Side-chain swaps in a minibinder against a DUF503 domain-containing protein

The target, a DUF503 domain-containing protein from an Omnitrophica bacterium, or possibly one domain of it: MWIGYLEIDLHVPDSGSLKSKRAVLKSIKDRVRSRYNVTVAEFGGEDKWQGSSLALVTVSSDKRMVNSMLDKIVDWFNGLKDVYVLDYRIDFLNE

The starting binder, 94 residues long: NKIDPKKLAEETMKRFVKIAGKAAEYIAKKRGYPLDAAFALGLLILKKMVIVSIQEFEKAIGDKKDFEEVKKEILKLYKKAAKEVKKELKKAMQ

Computed backbone of the complex, before any changes:
């Protein structure tokens, strides 16, 4: 069993309200869940930096599927027009 | 020849608690995460493992009644398993 972990830091351009930022992040979470077989959560507490990070997990018996899916997800995030990708980190574990 | 759904679910979840805890500990220590973030990560990993395991049991278990009982037992154990992952992480990261 291969566990793929992606952590991605996003900058949501200031649209004038915190409510608008939360709506953008919720939309992104819903869209990535609908396109890819992942679980996703906002990472961190109430401060703005922690609230702009997403943690994504995928699990498969096939390491190539995990690798391919995480690469596609990163490309998908880089193609978004409503946020900027600041950084990302990937980990693989075999258990 | 006969599946014991309760036993299969219990053995599966016991294994998943250990794997999710180890994976979360590894990532959290590598990245310097505080304990509360490690908890959230462990629960996220456990959730995905449970979802995938139900999908794989559906394919592997031919008898629909046996599959539904295994699924029911797994979901029943999930809340307790989430608490056990946190317990494992608390010990490992102290």
């Amino acid at each position: 069993m291969w566990i793929g972990y992606l952590e991605i830091d996003l900058h949501v351009p200031d649209s004038g309200s915190l409510k608008s930022k939360r709506a953008v992040l919720k939309s992104i979470k819903d869209r990535v869940r609908s396109r890819y077989n992942v679980t996703v959560a906002e990472f961190g507490g109430e401060d703005k930096w922690q609230g702009s990070s997403l943690a994504l997990v995928t699990v498969s018996s096939d390491k190539r599927m995990v690798n391919s899916m995480l690469d596609k997800i990163v490309d998908w995030f880089n193609g978004l027009k409503d946020v900027y990708v600041l950084d990302y980190r990937i980990d693989f574990l075999n258990e | 020849n006969k599946i014991d759904p309760k036993k299969l679910a219990e053995e599966t979840m016991k294994r998943f608690v250990k794997i999710a805890g180890k994976a979360a500990e590894y990532i959290a220590k590598k990245r310097g995460y505080p304990l509360d973030a490690a908890f959230a990560l462990g629960l996220l990993i456990l959730k995905k493992m449970v979802i995938v395991s139900i999908q794989e049991f559906e394919k592997a278990i031919g008898d629909k009644k046996d599959f539904e009982e295994v699924k029911k037992e797994i979901l029943k154990l999930y809340k307790k398993a989430a608490k056990e992952v946190k317990k494992e992480l608390k010990k490992a990261m102290q």

The site was mostly a face of the target's strands, covered by the binder's first two helices and their connecting loop. Target Ile3, Tyr5, Phe43 and Val57 offered hydrophobic surface, Glu7, Arg89 and Asp91 supplied charge, and Asn37 and Val38 lay in an adjoining loop. All structures and binding outcomes here were computed, and none came from an assay.

Each design was made from the best sequence so far, called the parent sequence, and compared with it. Residues belong to the binder unless marked as the target's.

With Arg31→Asn in place, the binder was predicted to underperform the parent sequence. Arg31, on the first helix, had formed a salt bridge with target Asp91 while lying against the like-charged target Arg89. The variant could not be placed reliably, but a short, neutral side chain presumably gave up more in that bridge than it saved in repulsion.

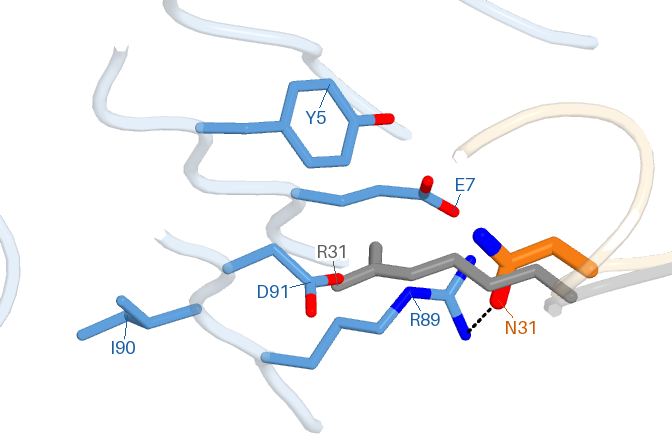
Arg31→Asn near target Arg89 and Asp91, with the old side chain gray, the new one orange and target residues blue. These views use one predicted model apiece and draw its polar contacts as dashes; the discussion ignores those that don't recur across predictions.

Should the binder carry Tyr33→Ala and Leu44→Ile, its affinity was expected to fall. Tyr33, in the connecting loop, had hydrogen-bonded to target Tyr5 and Glu7 and touched target Phe43. Leu44, on the second helix, had nestled among target Thr39, Val40, Ala41, Ala55 and Val57. No dependable complex emerged, and either the missing phenol or the altered branching could have been responsible.

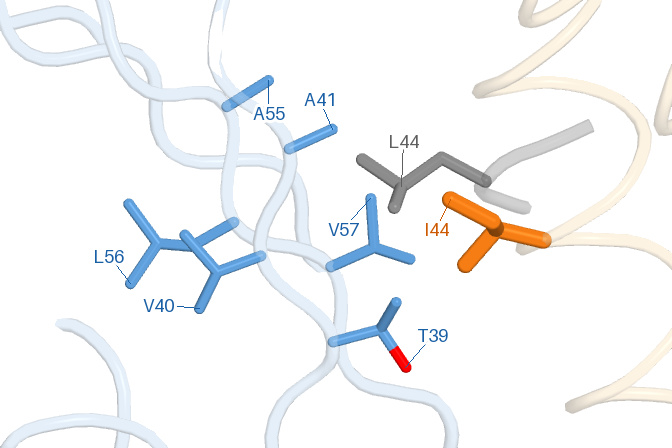
Leu44→Ile beside target Thr39, Ala41, Ala55 and Val57.

Judged against the parent sequence, the design with Ile45→Leu and Lys48→Phe had a looser predicted hold. Both sat on the second helix, where Ile45 had contacted target Ile3 and Val57, and Lys48 had reached across target Thr39 and Val57 to hydrogen-bond with target Asn37. A phenyl ring cannot make such bonds, though the uncertain model left the cause open.

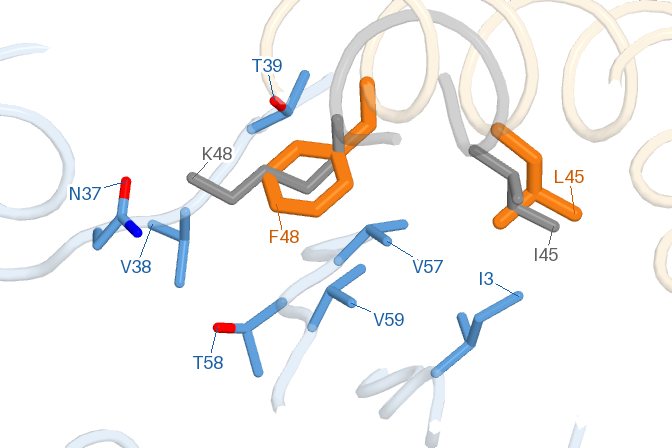
Ile45→Leu and Lys48→Phe near target Ile3, Asn37, Thr39 and Val57.

Versus the parent sequence, the Gln55→Arg design was probably the weaker binder. Gln55, farther along the second helix, had only grazed target Asn37. That faint contact did not explain the result, and arginine's position could not be established.

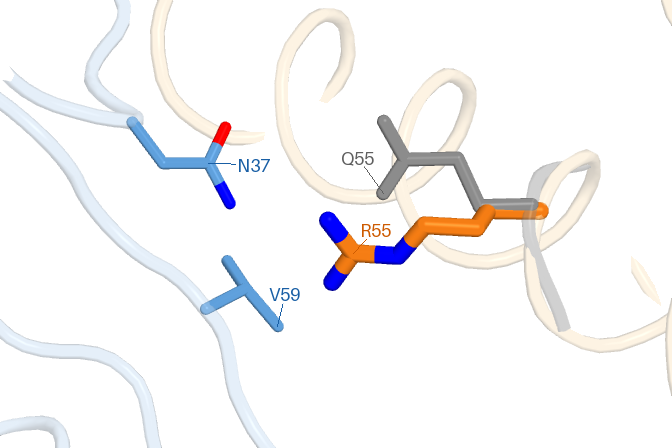
Gln55→Arg near target Asn37 and Val59.

With Ala23→Glu and Leu41→Trp in place, the binder was predicted to do worse than the parent sequence. Ala23, on the first helix, had just reached target Ile3 and Leu93, while Leu41, on the second, had rested against target Tyr5. The binding arrangement was unresolved. A charge beside hydrophobic residues and an oversized ring were both plausible liabilities.

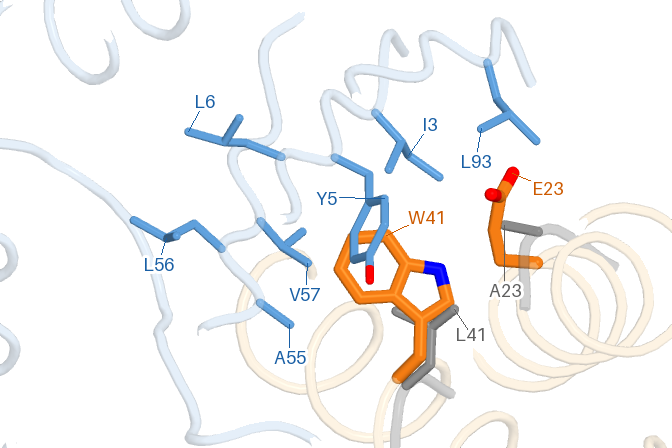
Ala23→Glu and Leu41→Trp, laid onto the earlier design's pose, near target Ile3, Tyr5 and Leu93.

Should the binder carry Ile27→Trp, its affinity was expected to drop. Ile27, on the first helix, had fitted against target Tyr5 and Leu93. The indole may have been too bulky there, although no trustworthy structure was available to show it.

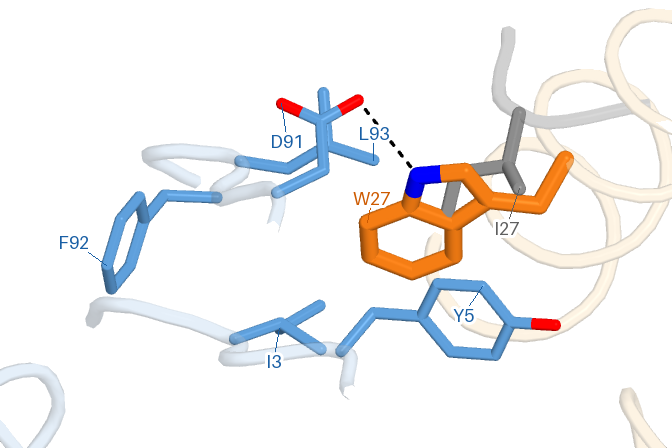
Ile27→Trp beside target Tyr5 and Leu93.

Judged against the parent sequence, the design with Met49→Trp and Gln55→Asn had a looser computed grip. Met49, on the second helix, had leaned on target Met1. The swaps replaced that flexible chain with a rigid ring and shortened the amide near target Asn37. The complex was too uncertain to tell which mattered.

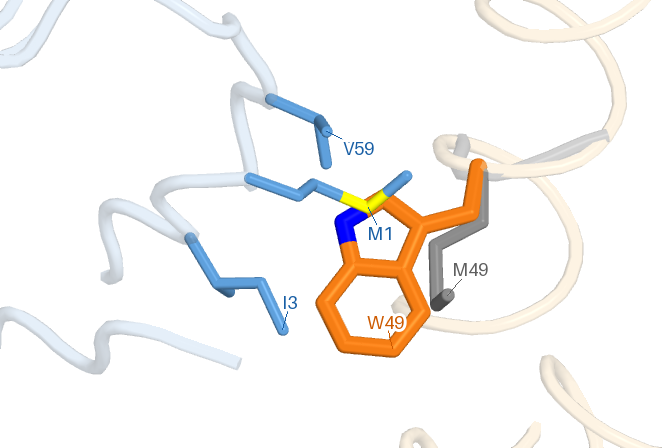
Met49→Trp, laid onto the earlier design's pose, near target Met1, Ile3 and Val59.

Versus the parent sequence, the design with Ala37→Val and Leu44→Ala was likely the weaker binder. Ala37, on the second helix, had touched target Phe43. No credible pose was found, but alanine at 44 would leave much of leucine's space against target Ala41, Ala55 and Val57 empty, a possible cost that could not be separated from the valine's effect.

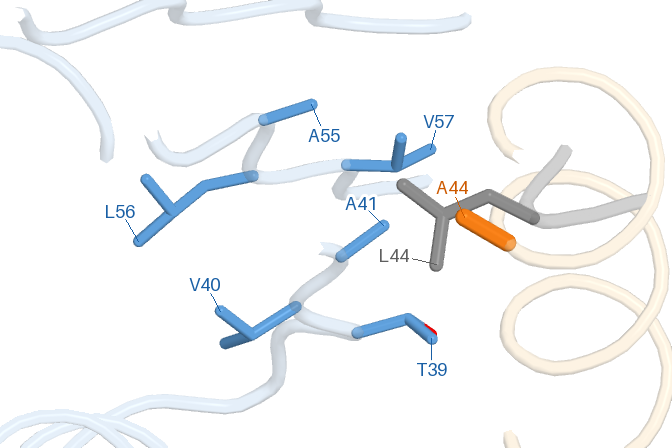
Leu44→Ala facing target Ala41, Ala55 and Val57.

With Lys48→Asn in place, the binder was predicted to outperform the parent sequence by a wide margin. Lysine's hydrogen bonds to target Asn37 gave way to bonds from asparagine to the backbone of target Val57 and Val59, while packing against target Thr39, Val57 and Thr58 remained. Gln55 now hydrogen-bonded to target Asn37, and Met49 reached target Val59. A neutral amide can both donate and accept hydrogen bonds without burying a charge, which probably suited this exposed backbone. The design became the parent sequence.

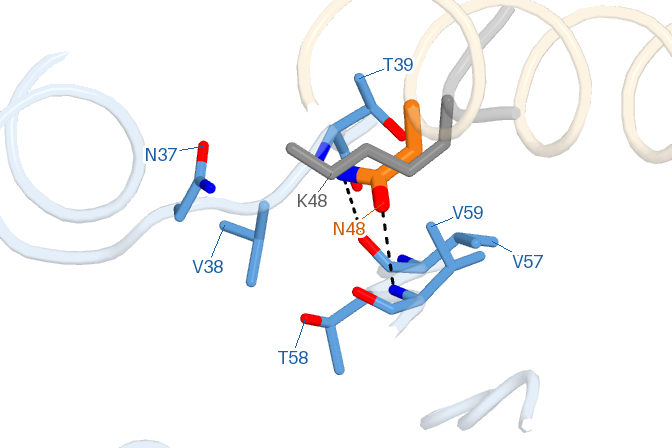
Lys48→Asn among target Asn37, Thr39, Val57 and Val59.

Should the binder carry Asn48→Gln and Ile51→Met, its affinity was expected to rise further. The longer amide bonded to the backbone of target Asn37 and Thr39 instead, and added packing against target Val38 and Val59, while Val52 lost touch with target Val59. Position 51, a helical turn away, only brushed the target before and after. The contacts pointed toward glutamine, but its contribution was not isolated. Both swaps were carried forward.

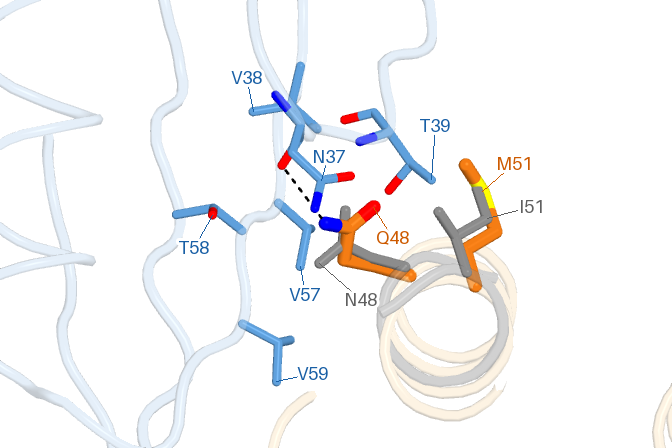
Asn48→Gln and Ile51→Met near target Asn37, Val38, Thr39 and Val59.

Judged against the parent sequence, the design with Gln48→Leu and Lys64→Glu had a far looser predicted hold. Leucine touched target Thr39, Ala55 and Val57 but could not keep glutamine's backbone bonds. Tyr33 also lost its bond to target Tyr5, and Ile45 came away from target Ile3 and Val57. Position 64, on the third helix, had no lasting target contact in either form. This suggested that hydrophobic packing alone was insufficient at 48, though an effect of the charge reversal could not be excluded.

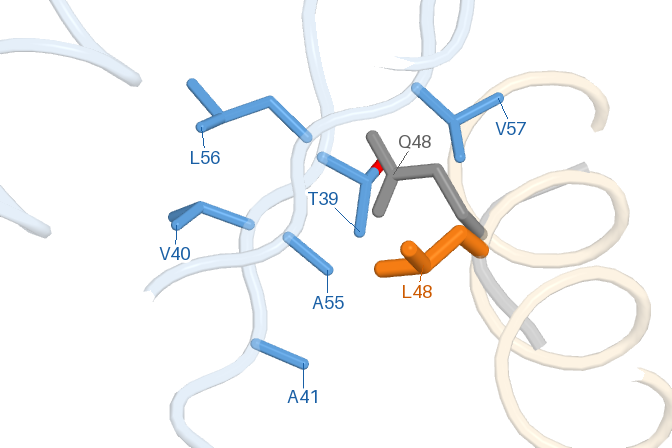
Gln48→Leu near target Thr39, Ala55 and Val57, with the old binder laid onto the new pose.

Versus the parent sequence, the design with Ile19→Met and Arg31→Val was probably a much weaker binder. On the first helix, methionine kept Ile19's contact with target Glu95 and extended to target Met1 and Ile3. Valine touched target Phe43, with none of arginine's contacts to target Asp91 and Arg89. Together with the asparagine result, this suggested that the salt bridge from position 31 was valuable.

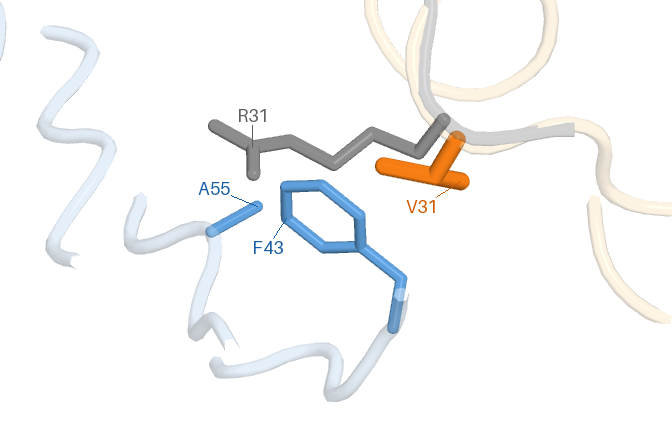
Arg31→Val near target Phe43 and Ala55, with the old binder laid onto the new pose.

With Ile27→Tyr and Ala37→Tyr in place, the binder was predicted to roughly match the parent sequence. Tyr27 preserved the packing against target Tyr5 and Leu93 and added a hydrogen bond to target Asp91, while Tyr37 met target Phe43 as alanine had. However, Lys30 lost its salt bridge to target Asp91, and Arg31 moved away from target Arg89. Gains and losses may have cancelled, and neither swap was kept.

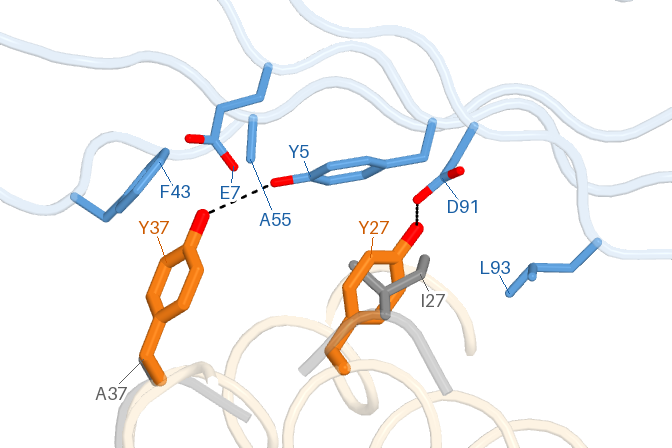
Ile27→Tyr and Ala37→Tyr near target Tyr5, Phe43, Asp91 and Leu93.

Should the binder carry Tyr26→Leu and Leu44→Gln, its affinity was expected to fall sharply. Tyr26, on the first helix, had covered target Leu93. The variant yielded no reliable complex. An amide in Leu44's largely nonpolar surroundings might have lacked hydrogen-bond partners, but the loss of the ring at 26 could also have contributed.

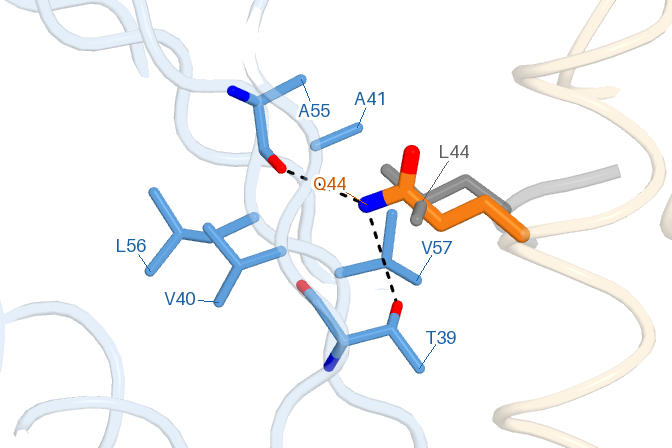
Leu44→Gln facing target Val40, Ala41, Ala55 and Val57.

Judged against the parent sequence, the design with Ala37→Gln and Ile61→Leu had a firmer predicted hold. Glutamine kept alanine's contact with target Phe43, and Leu41 now reached that ring too. Position 61, in a binder loop, made no persistent target contact with either side chain. Fuller coverage of the ring may have helped, as might a change within the binder itself. Both swaps entered the parent sequence.

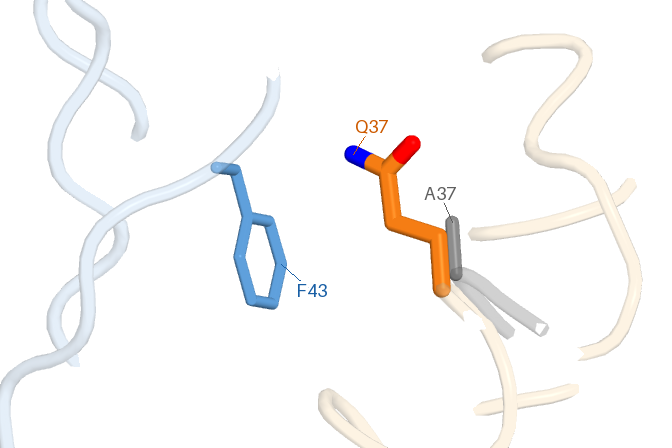
Ala37→Gln beside target Phe43.

Versus the parent sequence, the design with Ile27→Met and Val52→Tyr was probably the weaker binder. Methionine retained the contacts with target Tyr5 and Leu93 and added target Asp91. On the second helix, Val52 had regained its contact with target Val59; tyrosine also reached target Met1 and Ser60 and hydrogen-bonded to target Ser61. Arg31 gained a salt bridge with target Glu7. These richer contacts did not account for the decline.

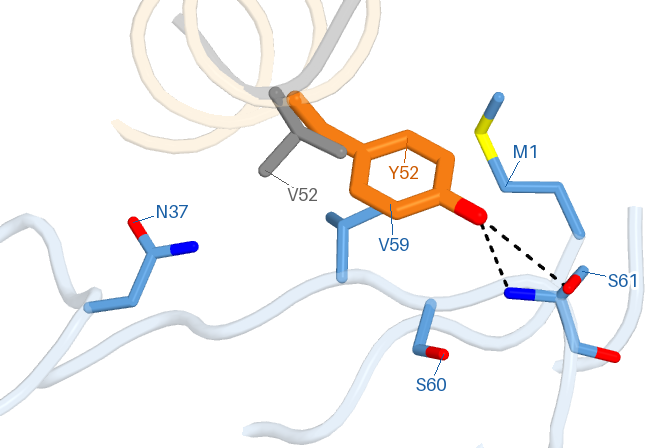
Val52→Tyr near target Met1, Val59, Ser60 and Ser61.

With Ala23→Tyr and Leu44→Ile in place, the binder was predicted to underperform the parent sequence. Tyrosine pressed against target Ile3 and Leu93, which alanine had scarcely reached. Isoleucine picked up target Phe43 but lost target Val40 and Ala41, along with the backbone hydrogen bond to target Thr39. New salt bridges from Lys22 to target Glu95 and Arg31 to target Glu7 evidently did not compensate. Isoleucine's branch near the backbone may have fitted less well, though the tyrosine remained a possible cause.

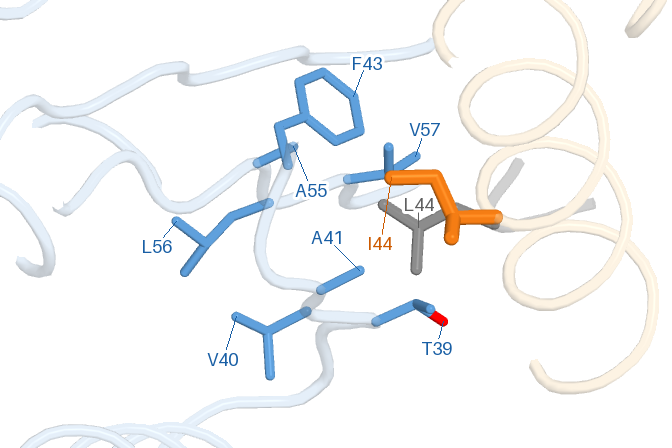
Leu44→Ile among target Thr39, Val40, Ala41, Phe43 and Val57.

The best design overall carried Ala37→Gln, Lys48→Gln, Ile51→Met and Ile61→Leu. Its interface was modelled with confidence, and it was predicted to bind far better than the starting binder.

Its sequence was: NKIDPKKLAEETMKRFVKIAGKAAEYIAKKRGYPLDQAFALGLLILKQMVMVSIQEFEKALGDKKDFEEVKKEILKLYKKAAKEVKKELKKAMQ

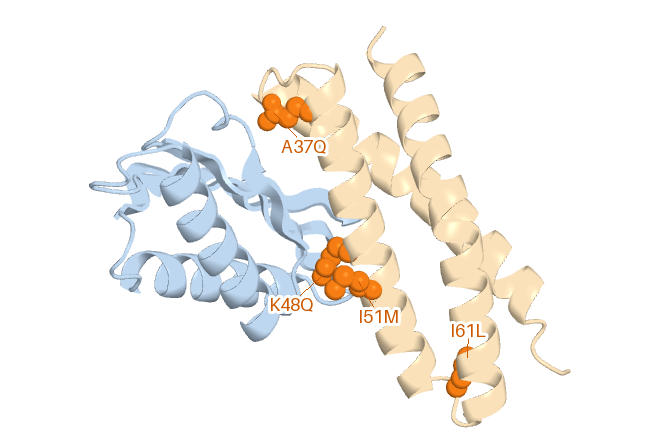
The whole final complex, with the target pale blue, the binder pale orange and side chains that differ from the start as orange spheres.

The predictions most clearly favored a neutral amide at binder position 48, able to hydrogen-bond with the backbone around target Thr39 and Val57. Asparagine helped on its own, and glutamine improved on it in company with Met51. They also favored keeping leucine at 44 against target Ala41, Ala55 and Val57, although every replacement there came with another swap. Arg31 and Lys30 paired with target Asp91, Tyr33 bonded to target Tyr5 and Glu7, Ile27 covered target Tyr5 and Leu93, and Gln37 and Leu41 lay against target Phe43.

The predictions disfavored hydrophobic residues at 48, short neutral ones at 31, tryptophan at 27 and arginine at 55. Paired swaps also cast doubt on tryptophan at 41 or 49 and on larger residues at 23 or 52. Added contacts alone did not reliably improve predicted binding, which seemed to depend more on snug hydrophobic packing and well-placed polar partners.